Shaping a minibinder against a lasso peptide biosynthesis B2 protein

An arginine, flanked by an aspartate and a run of aromatic residues, marks the binding site on the lasso peptide biosynthesis B2 protein of Sphingomonas. It lies on a strand whose backbone is available for pairing, so a partner meets charge and hydrophobic surface side by side. The binder considered here is a minibinder of 87 residues.

Target sequence, possibly one domain of the protein: MYFRLRDGLYHCQAGRRVIFLDLIHDRYFALPQACGSAFQKLVSRRGEGFDGAHEALSLLIGRGNLIETLVPDGSLSATVIHSVEIDHQARKLPTVHMPTLALALYWELIISIQLRSRALSAVIRRAAEIPSQSRLGSPATGSRLSRMVSAFEYTAFVFGRTNRCLARSLAMFSFCRARGVPVHFVIGVRSDPFAAHAWVQKDAVVLNDTAEQVNLYTPILVLE

Starting binder sequence: MPKYEDDGDYLRVPFPLPSGDEVVFEFDKEKVTPEAIKEAEEIVKNSSEEELEEKLKEFSKRAGASKVMLFKDGLMEFYLPNFELRN

All structures and binding outcomes below are computational estimates, and none has been measured.

In the starting model, the binder's fourth strand pairs with the target strand, with backbone hydrogen bonds from binder M76 and F78 to target A30 and Y28, respectively. The arginine, target R27, forms salt bridges with binder E53 and E77 and lies against binder Y79. Binder L75 rests on target L31, L59 and R63, while the loop after the fourth strand reaches toward target F194. Each mutant is made from the best design so far, initially the starting binder, and is compared with it.

With F78Q, predicted binding weakens. Binder F78 sits in the paired strand and packs against target Y28, F29 and F194, whereas the glutamine mutant has no reliably modelled pose. Glutamine can make the same backbone hydrogen bonds, so the likely loss is the ring that fits among these aromatic neighbours.

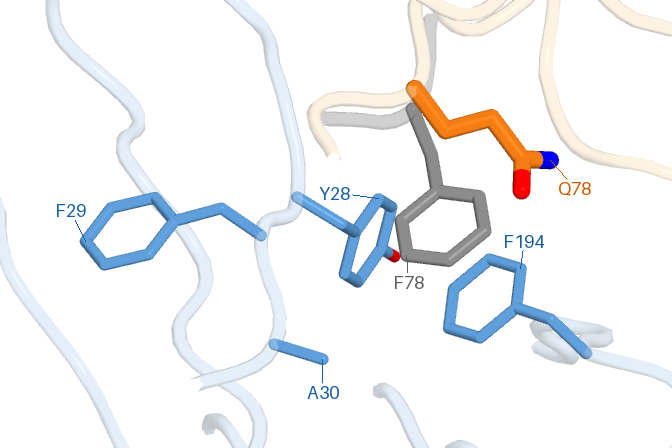
Binder F78Q near target Y28, F29, A30 and F194, with the old side chain in gray, the new one in orange and target residues in blue. In every panel, a dashed line is a polar contact in that particular model; the description keeps to bonds found in a majority of the models.

The binder bearing E77K is predicted to underperform the best design so far. E77, also on the fourth strand, forms salt bridges with target R27 and R63. Lysine cannot make these, but the mutant's placement is too uncertain to show whether that is the cause.

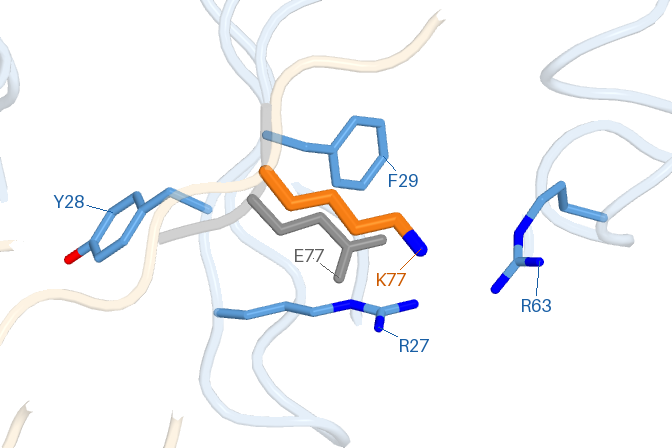
Binder E77K beside target R27, Y28, F29 and R63.

Predicted affinity following E77R is about the same. The salt bridges give way to a positive charge close to target R27 and R63, and binder L80 gains a contact with target A196. Charge reversal alone therefore cannot explain the lysine result, and the salt bridges may be worth less than they appear. The binder keeps E77.

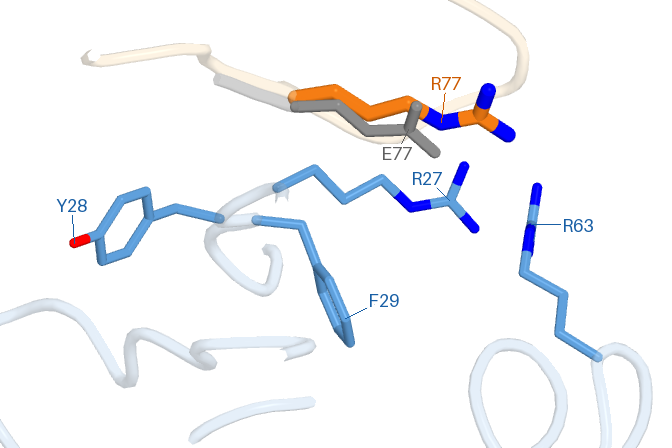
Binder E77R beside target R27, Y28, F29 and R63.

With Y79M, modelled binding becomes weaker. Binder Y79, at the end of the fourth strand, packs against target R27, and the methionine mutant cannot be placed with confidence. A flexible chain may be a poor substitute for a flat ring against arginine.

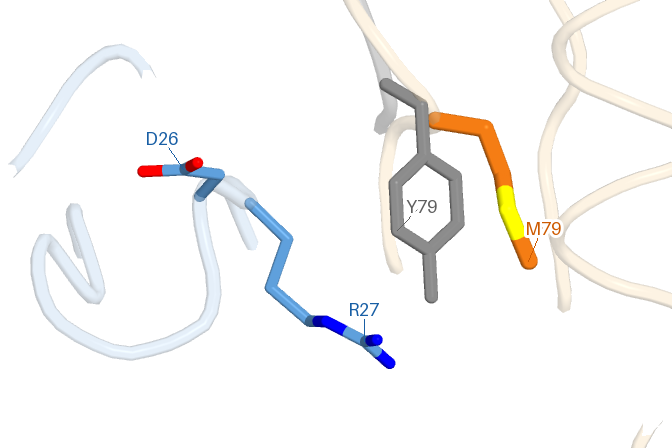
Binder Y79M near target D26 and R27.

The binder bearing L80Y fares worse in the prediction than the best design so far. L80 begins the loop after the fourth strand and packs against target Y28 and F194. No dependable pose emerges with tyrosine, which may be too long and rigid for the space that leucine occupies.

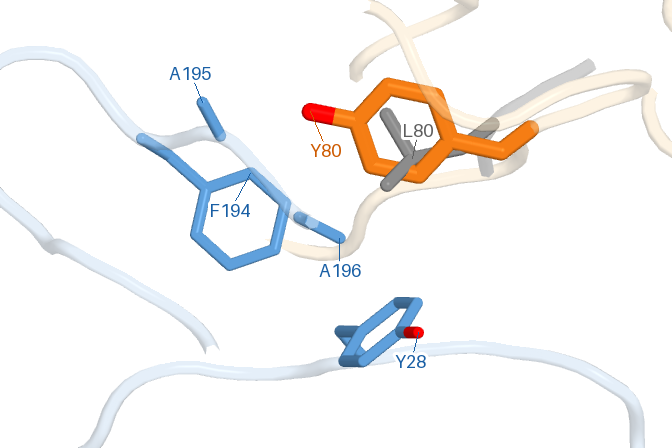
Binder L80Y near target Y28, F194, A195 and A196.

Computed affinity following Y79F decreases. The mutation removes only the hydroxyl from the binder ring that lies against target R27, yet the pose becomes uncertain. An aromatic ring alone is apparently not enough here, although the starting contacts do not reveal what the hydroxyl contributes.

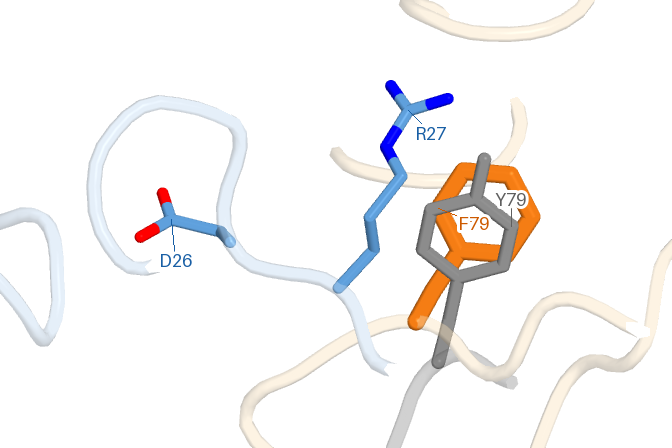
Binder Y79F near target D26 and R27.

With K67D, binding is expected to weaken. K67, on the binder's third strand, donates a hydrogen bond to the backbone of target F194. Aspartate is shorter and cannot donate that bond, a plausible reason for the decline, though the mutant gives no trustworthy pose in which to check it.

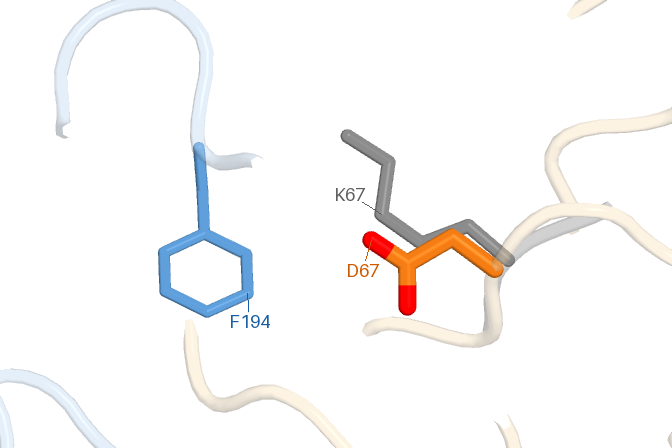
Binder K67D near target F194, with the mutant laid onto the earlier design's pose.

The binder bearing K57I is predicted to fall short of the best design so far. K57, on the binder's second helix, lies against target D26. The isoleucine mutant has no settled pose, but a short, branched hydrocarbon probably suits this acidic neighbour less well than a long chain ending in an amine.

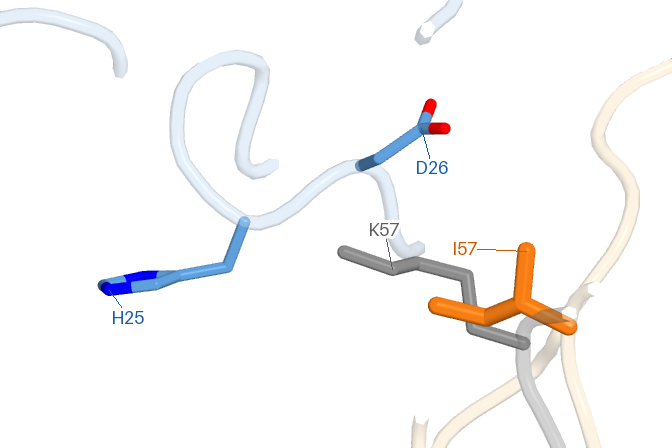
Binder K57I near target H25 and D26.

Predicted affinity following L80K falls. The packing of binder L80 on target Y28 and F194 gives way to an uncertain pose. Lysine brings a charge to a largely hydrophobic spot, where shedding its water would probably be costly.

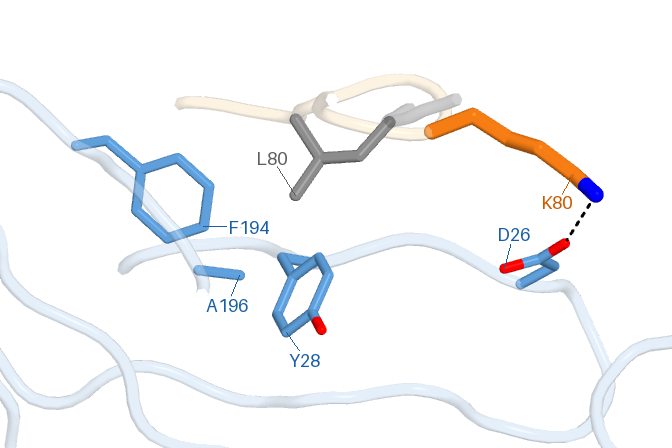
Binder L80K near target D26, Y28, F194 and A196.

With E77D, predicted binding holds steady. The shorter acid keeps the salt bridge to target R63 but loses both the bridge and the packing with target R27. This again suggests that ion pairing from binder position 77 adds little overall. The starting binder remains the best design so far.

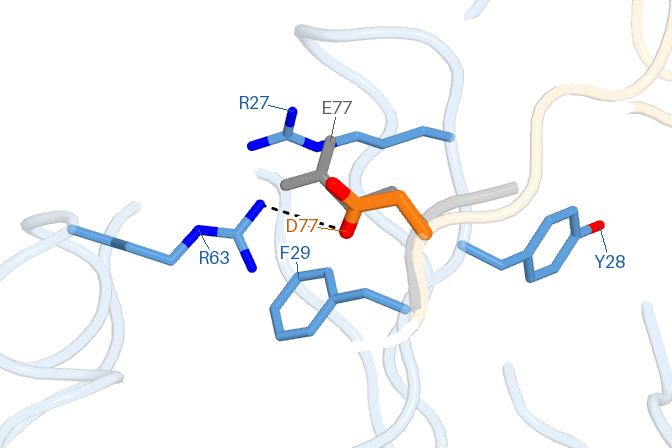
Binder E77D beside target R27, Y28, F29 and R63.

The binder bearing E77F is predicted to outperform the best design so far by a wide margin. Phenylalanine gives up both salt bridges and packs against target R27 and F29. Elsewhere, binder D73 forms a salt bridge with target R63, binder E53 adds packing on target R27, and binder F78 touches target A30.

A likely explanation is that the ring covers surface that the charged side chains use poorly. Arginine has a hydrocarbon stem and a flat guanidinium group, both good partners for an aromatic ring, and here other binder acids pair with the two target charges. E77F is carried forward.

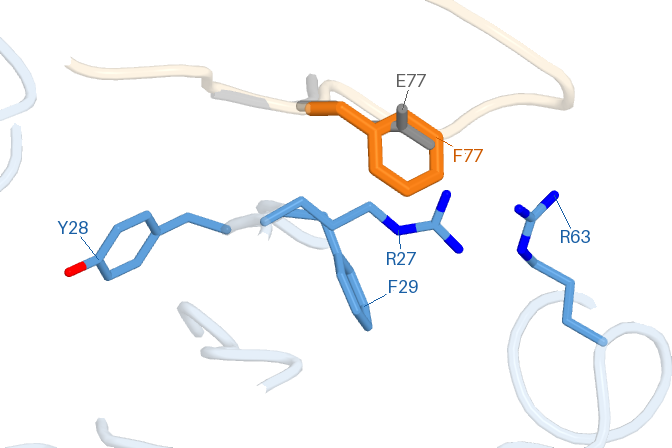
Binder E77F beside target R27, Y28, F29 and R63.

Affinity following L80D, with the E77F binder as reference, is predicted to decrease. Binder L80 now packs against target Y28, F194 and A196. Aspartate trades all this for a hydrogen bond to the backbone of A196, and the pose shifts. The polar contact seems insufficient to repay the lost hydrophobic packing.

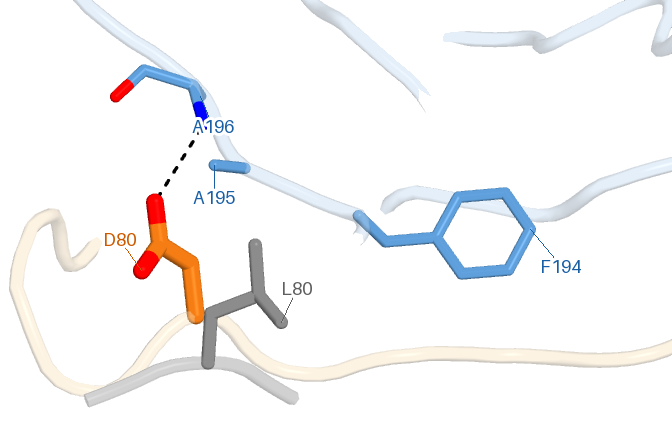
Binder L80D near target F194, A195 and A196, with the old binder laid onto the new pose.

With K61R, predicted binding improves. K61, on the binder's second helix, forms a salt bridge with target D26 in the starting model, but in the E77F design it only grazes target R118. The arginine makes no lasting contact with the target, so the contacts do not explain the gain. K61R is kept, making E77F+K61R the best design so far.

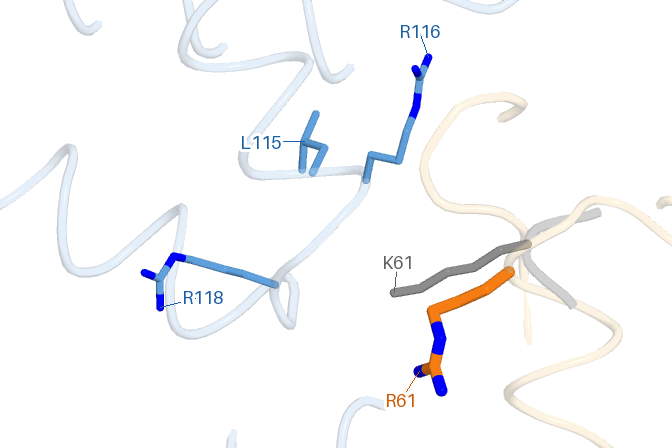
Binder K61R near target L115, R116 and R118.

The binder bearing L80Y, this time added to E77F+K61R, underperforms the best design so far in the prediction. Tyrosine keeps the contact with target F194 but loses those that leucine makes with target Y28 and A196. The pose shifts, and binder F83 comes to rest on target Y28 and I187. Tyrosine has now fared worse in both backgrounds, which suggests that shape matters at position 80 as well as hydrophobicity.

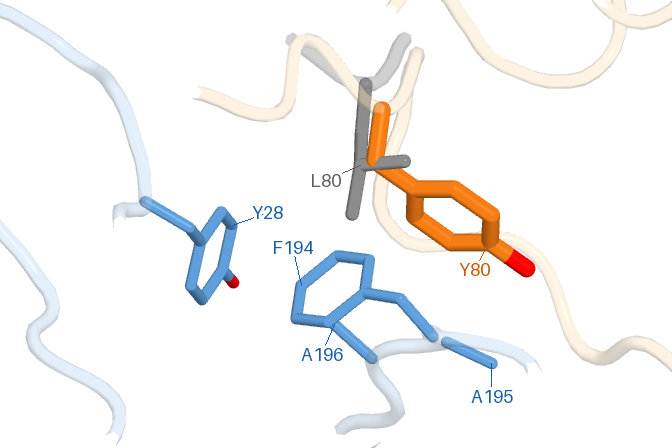
Binder L80Y in the E77F+K61R background, near target Y28, F194, A195 and A196.

Computed affinity following F77Q drops sharply. Binder F77 packs against target R27, F29 and R63 in this background, whereas glutamine offers only a hydrogen bond to R63. The pose shifts, binder D73 loses its salt bridge to R63, and new packing of binder F83 on target I187 and H197 does not compensate. The result supports the inference that the ring itself matters, beyond simply removing a charge.

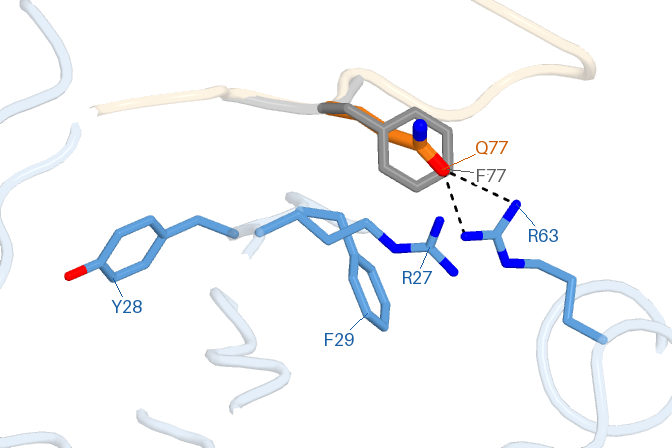
Binder F77Q beside target R27, Y28, F29 and R63.

With Y79R, predicted binding weakens greatly. The binder tyrosine that lies against target R27 is replaced by another arginine, and no convincing pose is found. Repulsion may contribute, but the uncharged methionine and phenylalanine also fare worse, so the simplest reading is a preference for tyrosine itself.

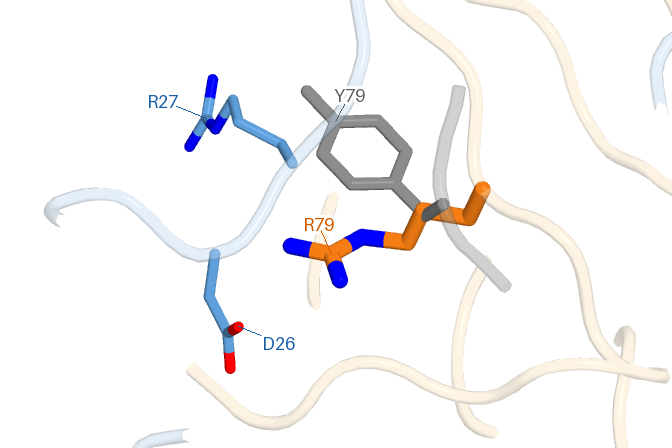
Binder Y79R near target D26 and R27.

The binder bearing E53W is expected to bind less well than the best design so far. E53, on the second helix, packs against target R27 and forms a salt bridge with it. Tryptophan keeps the packing and adds a hydrogen bond to the backbone of target H25, but cannot pair with the charge. The pose shifts, binder Y79 moves from target R27 to D26, and binder L80 and N82 touch target A195 and N163, respectively. With binder F77 and Y79 already around it, R27 probably benefits more from an acid than from another ring.

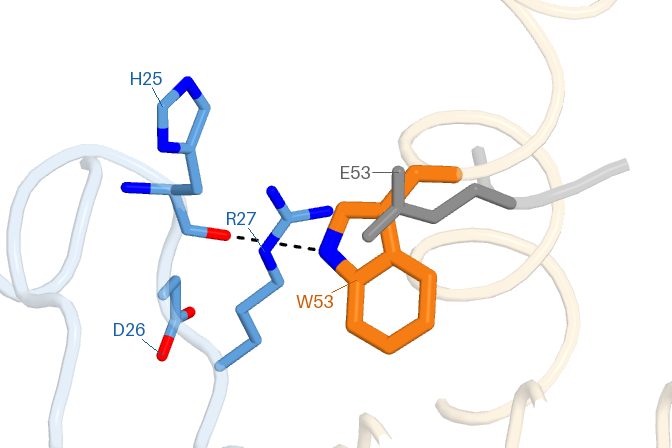
Binder E53W near target H25, D26 and R27.

Predicted affinity following F78Y increases. Tyrosine preserves the backbone hydrogen bond to target Y28 and the packing on target Y28 and F194, while the contacts with target F29 and A30 drop away. No new hydrogen bond appears, so the contacts leave the gain unexplained. Taken with F78Q, the result suggests that binder position 78 needs a ring and can accommodate a polar tip. F78Y is retained.

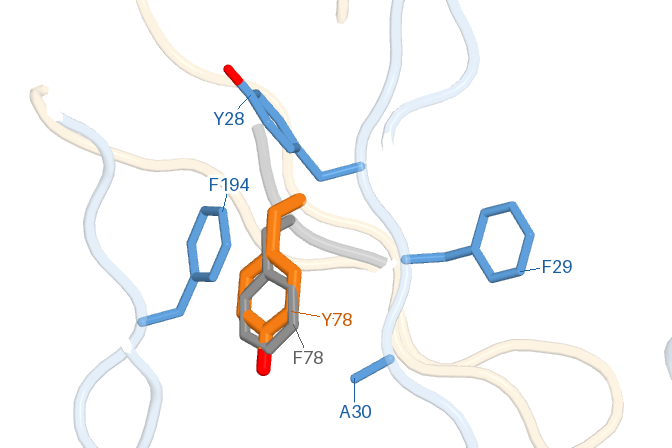
Binder F78Y near target Y28, F29, A30 and F194.

The best design overall is K61R+E77F+F78Y. Its interface is modelled with confidence, and it is predicted to bind far better than the starting binder.

Final binder sequence: MPKYEDDGDYLRVPFPLPSGDEVVFEFDKEKVTPEAIKEAEEIVKNSSEEELEEKLKEFSRRAGASKVMLFKDGLMFYYLPNFELRN

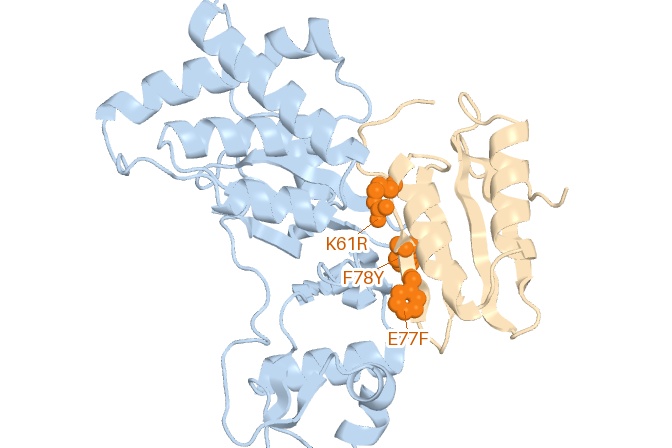
The whole final complex, with the target in pale blue, the binder in pale orange and the side chains that differ from the start as orange spheres.

For this target, the predictions favor a binder strand that pairs with the backbone of target Y28 and A30 and carries aromatic side chains in a row. Phenylalanine at binder position 77 brings the largest predicted gain, lying against target R27, F29 and R63. Tyrosine is preferred at 78, against target Y28 and F194, and at 79, against target R27. Hydrophobic packing flanks this row, with binder L80 fitting against target Y28, F194 and A196, and binder L75, which is not varied, against target F29, L31, L59 and R63.

Around this core, the models favor polar partners. Binder E53 pairs with target R27, and binder D73, also untested, with target R63. Lysines at binder positions 57 and 67 donate hydrogen bonds to the backbone of target H25 and F194, respectively. Arginine is preferred to lysine at binder position 61, for reasons the contacts do not show.

The predictions argue against giving up the ring at binder position 77 or 78, replacing the tyrosine at 79 even with phenylalanine, and putting a charge or a bulky ring at 80. They also discourage exchanging the acid at 53 or the lysine at 57 for a hydrophobic residue, or reversing the charge at 67. The target's R27 appears best served by aromatic rings alongside it and an acid within reach of its charge.